# Designing a minibinder for a molybdopterin synthase sulfur carrier subunit

The target was the molybdopterin synthase sulfur carrier subunit from a Phycisphaerae bacterium.

Target sequence: MAEDKLSCKVLFFAAAAEAVGEREQTITVGIGSTVADVFDHFASMHTALTSLQQTCAFAIDEKLVHIDTEVTDGCTMAVLPPVSGG

Starting binder sequence: SEEEREAERVRQEVLRELSGDNLRRLKEEYKGEGSFREFLEERARRLLRERGREEAFESQLAAIEYFAEAFQ

Predicted structure:
């Protein structure tokens, strides 16, 4: 049986795109999942993302959000690290 | 360090000025001269310059790319 799930499109910019190897992915997560949960999923697969979390800004549908913000079905989440090659 | 925290605070402050309701206002302010991306770039440079941090302009480029694409 399918769990209660939602679909979120994730856009990766700059160093985040390099860490993941893609600029866009879709993820299915449980209802109540947050930006942090979605980010942690990708960081578990791409350890270079882990070091970026503290410097990234995050947006849902063009609005900057906190990492504890819940994602919504059909939203677009953007991962926006600083561009400098730090 | 306190300098690193201040630089991060300024970076986030400028990003907020380009997002959400402020982005909507910028879209209304833009009169079609040049591209909207260029308009956002100039605004980000100005905001950073006002805070003495124009050298941090590159830290805004990912967000500018994202916001400019959403305008189209």

All structures and effects on binding described here were predicted by computation, and none was measured in a laboratory.

## Candidate 1

The first mutation was E to M at position 65, in the binder's fourth helix, where the glutamate lay against target F13 and formed a salt bridge with target R23. In the prediction, this appeared to compromise binding severely, and the starting design remained the incumbent.

No reliable complex emerged. Methionine could plausibly cover an aromatic ring but carries no charge, so losing the salt bridge may have been responsible.

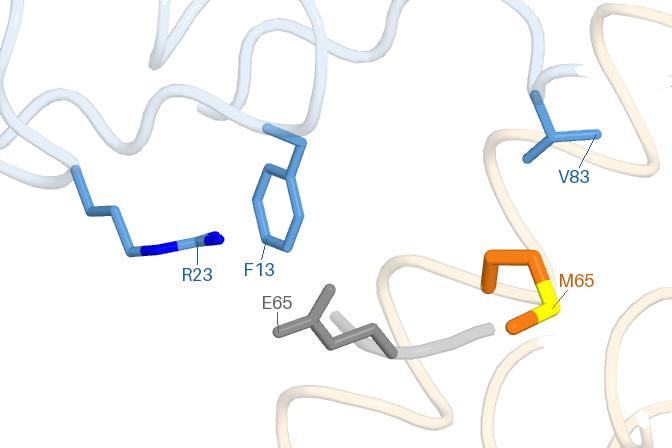
E to M at position 65, with the old side chain in gray, the new one in orange, and target F13, R23 and V83 in blue. These views use one predicted model apiece and draw its polar contacts as dashes; some don't hold up in repeat predictions, and the text doesn't count them.

## Candidate 2

This candidate combined L to Q at position 61 with F to L at position 67. In the fourth helix, L61 had touched target V83, and F67 target E62. Interaction was predicted to be strongly disfavoured, and both mutations were dropped.

The binder could not be placed with confidence. Each mutation reduced nonpolar surface, a possible cause, but their effects could not be separated.

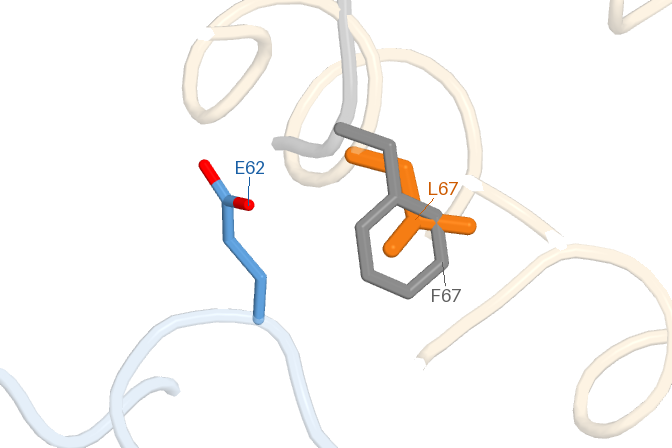
F to L at position 67 near target E62, with the variant laid onto the earlier design's pose.

## Candidate 3

The first helix received E to R at position 2 and E to Q at position 8. E2 had no lasting target contact, while E8 grazed target T55. The pair seemed highly favourable to modelled binding, and this candidate became the incumbent.

Binder Q8 settled against target T55, while R2 stayed free. Binder R11 gained a hydrogen bond to the backbone of target L80, and binder R16 lost contact with target L64. A neutral amide may be easier to pack than a carboxylate, although neither mutation was tested alone.

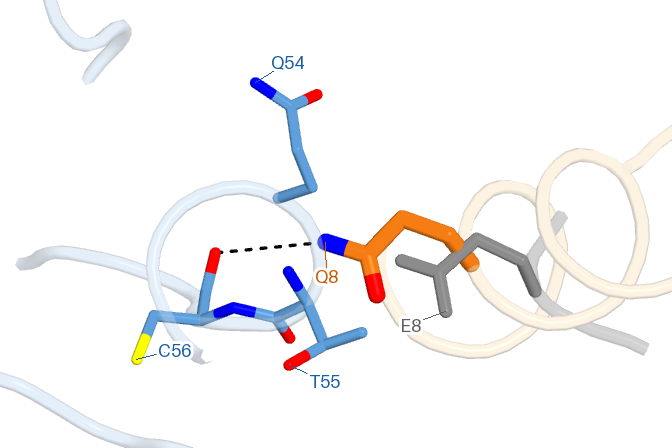
E to Q at position 8, with target Q54, T55 and C56.

## Candidate 4

The mutation S to G at position 19 altered the loop after the first helix, where serine lightly brushed target E62 and L64. It probably left the binder holding the target far less tightly, as modelled, and was discarded.

G19 brushed only target E62. Farther away, binder R11 lost its hydrogen bonds to target T55 and L80 and its packing against P82. Glycine's flexibility may have loosened a loop that positioned the first helix.

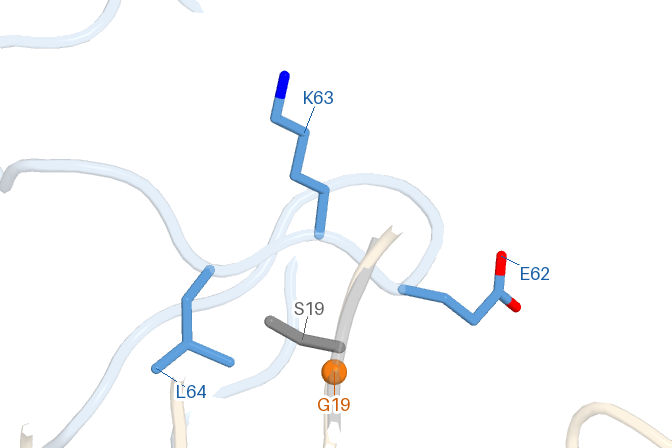
S to G at position 19, with target E62, K63 and L64.

## Candidate 5

Here S to A at position 19 accompanied S to D at position 59. Binder S19 had skimmed target E62 and L64, and S59, in the fourth helix, had rested on target P82. The variant was predicted to bind less strongly, so the incumbent stood.

Binder A19 packed against target L64, and D59 still met target P82. These contacts did not explain the decline, though a charge beside proline's nonpolar ring could have been costly.

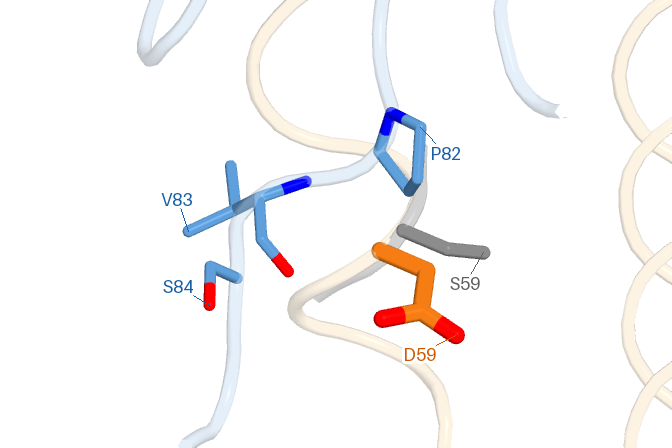
S to D at position 59, with target P82, V83 and S84.

## Candidate 6

The mutation R to E at position 11 reversed a charge in the first helix. The arginine had hydrogen-bonded to the backbone of target T55 and L80 and lain against P82. Computed binding appeared to suffer, and arginine was retained.

E11 only grazed target P82. Glutamate is shorter and cannot donate hydrogen bonds to backbone carbonyls, which probably accounted for the loss.

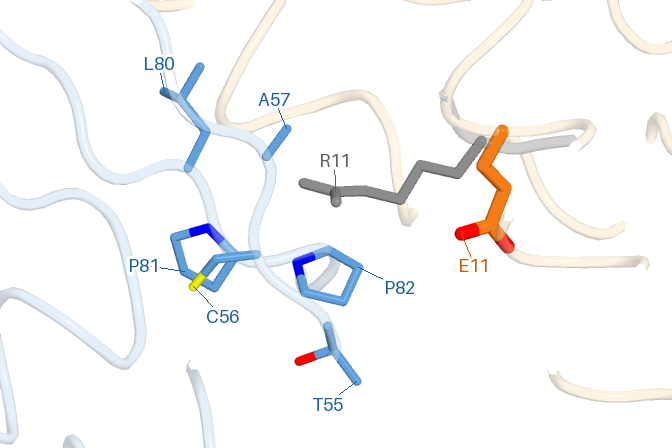
R to E at position 11, with target T55, C56, A57, L80, P81 and P82.

## Candidate 7

This candidate carried K to R at position 31, in a loop, and Q to N at position 60, in the fourth helix. Neither original residue consistently touched the target. Interaction was predicted to be favoured, and both mutations entered the incumbent.

The new residues made no steady contact either. However, binder S59 exchanged its packing on target P82 for a backbone-to-backbone hydrogen bond with V83, and binder A63 met target L80. A small adjustment of the fourth helix may have helped.

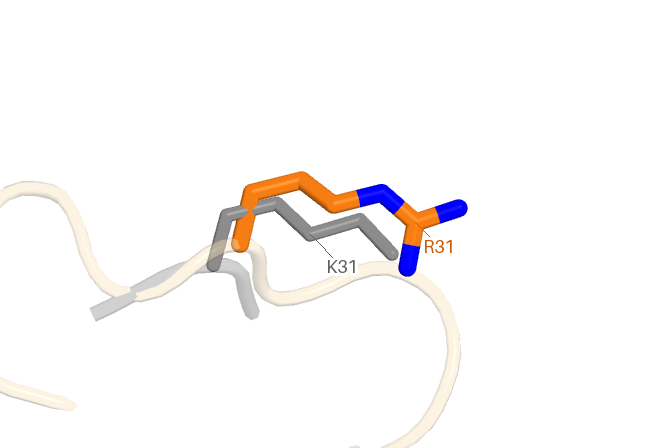
K to R at position 31, with no target residue close enough to be drawn.

## Candidate 8

Neighbours in the fourth helix changed together: Y to F at position 66 and F to W at position 67. Y66 had nestled among target L11, F13, A59, E62, A78 and L80 and hydrogen-bonded to the E62 backbone, while F67 had touched target E62. Placed in the incumbent, the pair seemed very unfavourable to predicted binding and was rejected.

F66 lost the hydrogen bond and traded target E62 and L80 for D61 and T76. W67 packed against target A59 and E62 and bonded to the backbone of D61 and E62, while binder S59 lost its bond to target V83. The new bonds may not have compensated for the missing tyrosine hydroxyl, or tryptophan's bulk may have interfered.

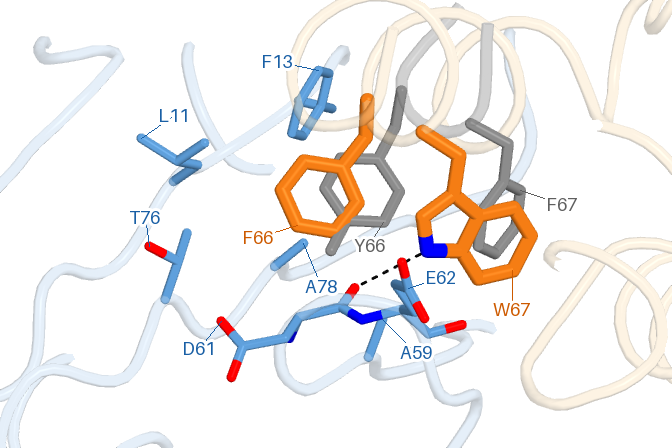
Y to F at position 66 and F to W at position 67, with target L11, F13, A59, D61, E62, T76 and A78.

## Candidate 9

Next came R to L at position 11 and L to F at position 23. Binder R11 had bonded to the backbone of target T55 and touched P82, while L23, in the second helix, had leaned on target E62. The pair probably left the modelled binder attached much less tightly and was not kept.

No dependable pose was found. Leucine's side chain cannot form arginine's hydrogen bonds, and phenylalanine might also have crowded target E62.

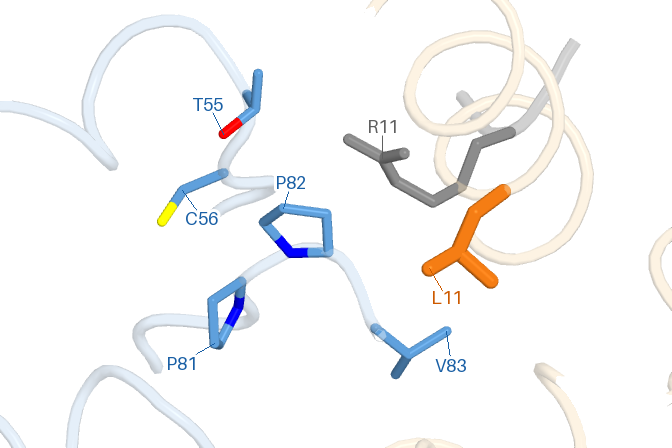
R to L at position 11, with target T55, C56, P81, P82 and V83.

## Candidate 10

The fourth helix received F to L at position 57 and Y to W at position 66. F57 had no persistent contact, whereas Y66 covered the target's nonpolar strand residues and bonded to its E62 backbone. The variant was expected to bind far less strongly, leaving the incumbent unchanged.

L57 stayed off the interface. W66 kept most of the packing but left target E62, reached T76 and bonded to the D61 backbone. As with phenylalanine, this suggested a specific fit for tyrosine, though the second mutation again prevented firm attribution.

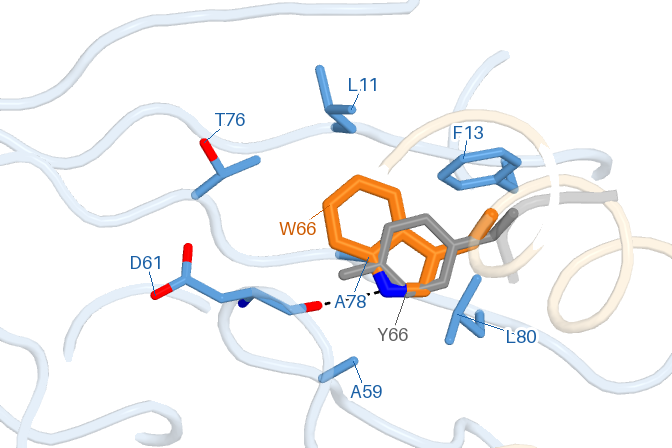
Y to W at position 66, with target L11, F13, A59, D61, T76, A78 and L80.

## Candidate 11

This candidate joined Q to W at position 12 with G to F at position 20. Q12, in the first helix, had grazed target C56, A57 and L64, and loop residue G20 had shared a backbone-to-backbone hydrogen bond with target E62. Predicted binding appeared badly compromised, and neither mutation was retained.

The complex was too uncertain to interpret. Glycine permits backbone angles that phenylalanine resists, so the loop may have been distorted, or either large ring may have lacked room.

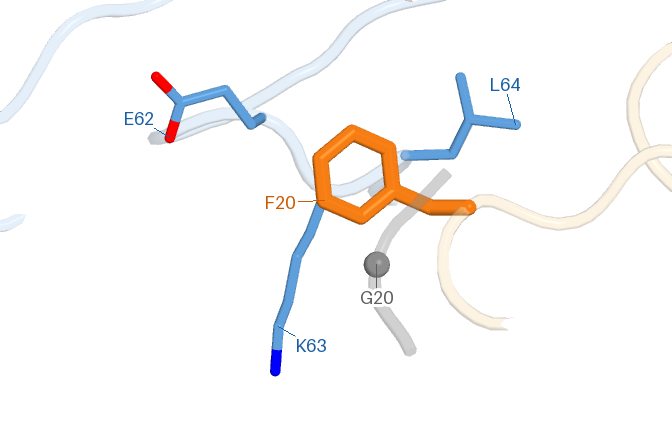
G to F at position 20, with target E62, K63 and L64.

## Candidate 12

The mutations were R to Q at position 11 and A to Y at position 63. Binder R11 had engaged target T55 and P82, and A63, in the fourth helix, had sat against target L80. Interaction was computed to be heavily disfavoured, and the incumbent stayed.

Q11 still touched target P82 but bonded to the V83 backbone. Y63 contacted target F13, L80 and V83 and bonded to the P81 backbone. The binder shifted, and its G20 and S59 lost their backbone bonds. Tyrosine may have been too bulky, or glutamine too short, to preserve the earlier arrangement.

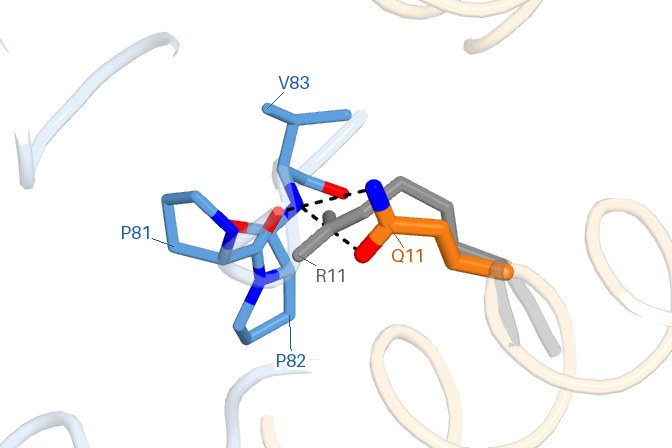
R to Q at position 11 near target P81, P82 and V83, with the old binder laid onto the new pose.

## Candidate 13

The mutation Y to A at position 30 trimmed a binder loop residue with no stable target contact. It seemed inconsequential for predicted binding and was not adopted.

Alanine likewise stayed clear of the target, suggesting that the ring contributed little to the interface.

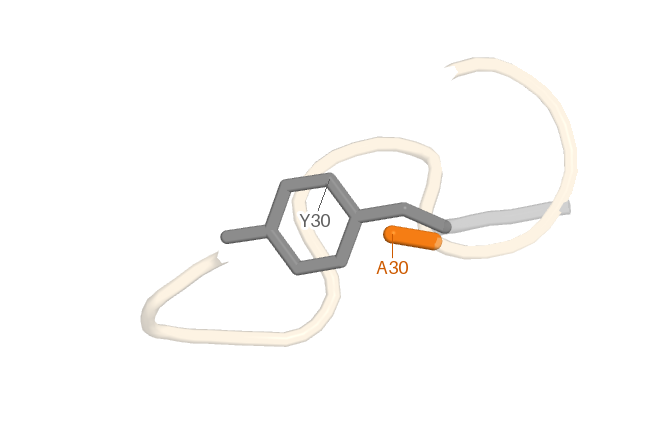
Y to A at position 30, with no target residue near enough to show.

## Candidate 14

In the third helix, E to R at position 42 reversed a charge that lay outside the interface. By prediction, it probably left binding about as tight as before, and the incumbent was kept.

R42 found no regular partner on the target. Binder S19 gained contact with target K63, without evident benefit.

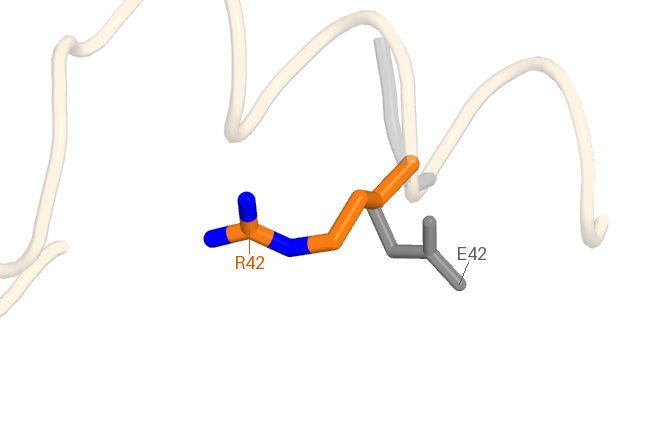
E to R at position 42, with no target residue within drawing range.

## Candidate 15

The mutation A to V at position 56 enlarged a fourth-helix residue that had no sustained target contact. The variant was predicted to bind less strongly and was set aside.

V56 also stayed off the target. Binder Q12 gained a bond to the backbone of target C56 and binder S59 touched target P82, but binder A62 lost target F13. Branched valine suits helices less well than alanine and may have disturbed this one.

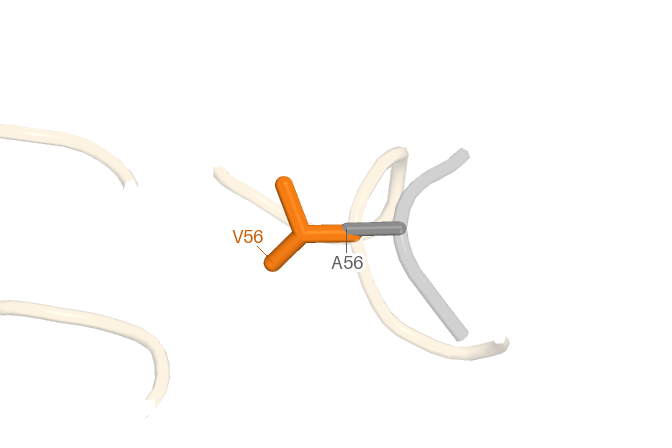
A to V at position 56, with no target residue close enough to appear.

## Candidate 16

Near the end of the fourth helix, F to M at position 71 replaced a ring that made no steady target contact. This seemed favourable to computed binding, and the candidate became the incumbent.

M71 did not engage the target consistently either, so the contacts left the improvement unexplained.

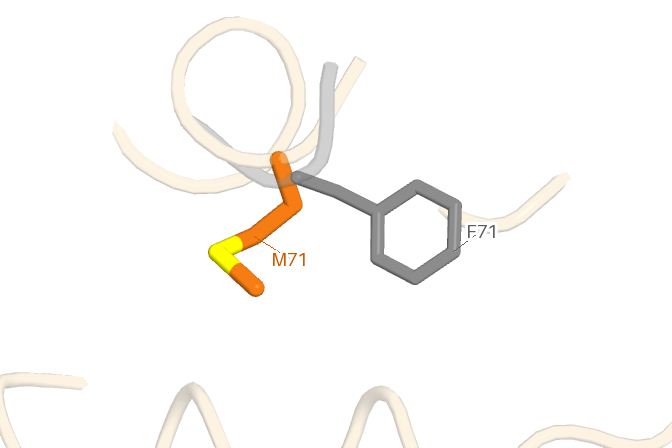
F to M at position 71, with no target residue near enough to be drawn.

## Candidate 17

This candidate paired R to M at position 11 with S to D at position 19. Binder R11 had bonded to the backbone of target T55, L80 and P81 and rested on P82, while S19 had skimmed target E62, K63 and L64. The pair probably made modelled binding far weaker and was rejected.

No trustworthy pose resulted. Methionine lacks arginine's hydrogen-bond donors, and aspartate may have been repelled by target E62.

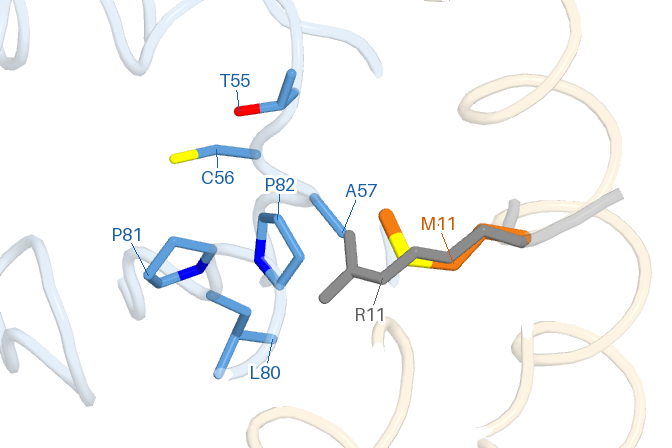
R to M at position 11, with target T55, C56, A57, L80, P81 and P82.

## The final design and what the target favoured

Candidate 16 was the best design, with a confidently modelled interface and much better predicted binding than the start. It carried E to R at position 2, E to Q at position 8, K to R at position 31, Q to N at position 60 and F to M at position 71.

Final binder sequence: SREEREAQRVRQEVLRELSGDNLRRLKEEYRGEGSFREFLEERARRLLRERGREEAFESNLAAIEYFAEAMQ

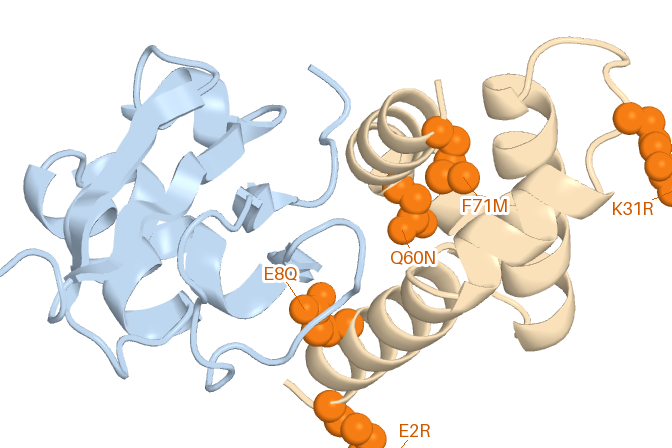
The final complex, with the target in pale blue, the binder in pale orange and side chains that differ from the start as orange spheres.

The predictions favoured a binder that covered the target's nonpolar strand surface and hydrogen-bonded to the surrounding backbone. Tyrosine at binder position 66 did both. Arginine at position 11 supplied a long donor for target T55, L80 and P81, and neutral glutamine at position 8 met target T55 and the C56 backbone.

Small residues suited the closest approaches: binder G20 and S59 bonded through their backbones, A62 and A63 fitted against target F13 and L80, and binder S19 seemed to support its loop. Nonpolar binder L23, F67 and A70 flanked target E62, and binder L15 covered target L64. Glutamate was preferred to methionine at position 65, although its initial salt bridge was absent from the final contacts.

The predictions argued against replacing binder R11, S19 or E65, or placing valine at position 56. On the weaker evidence of paired mutations, they also favoured keeping Y66 and avoiding large rings at positions 20 and 63.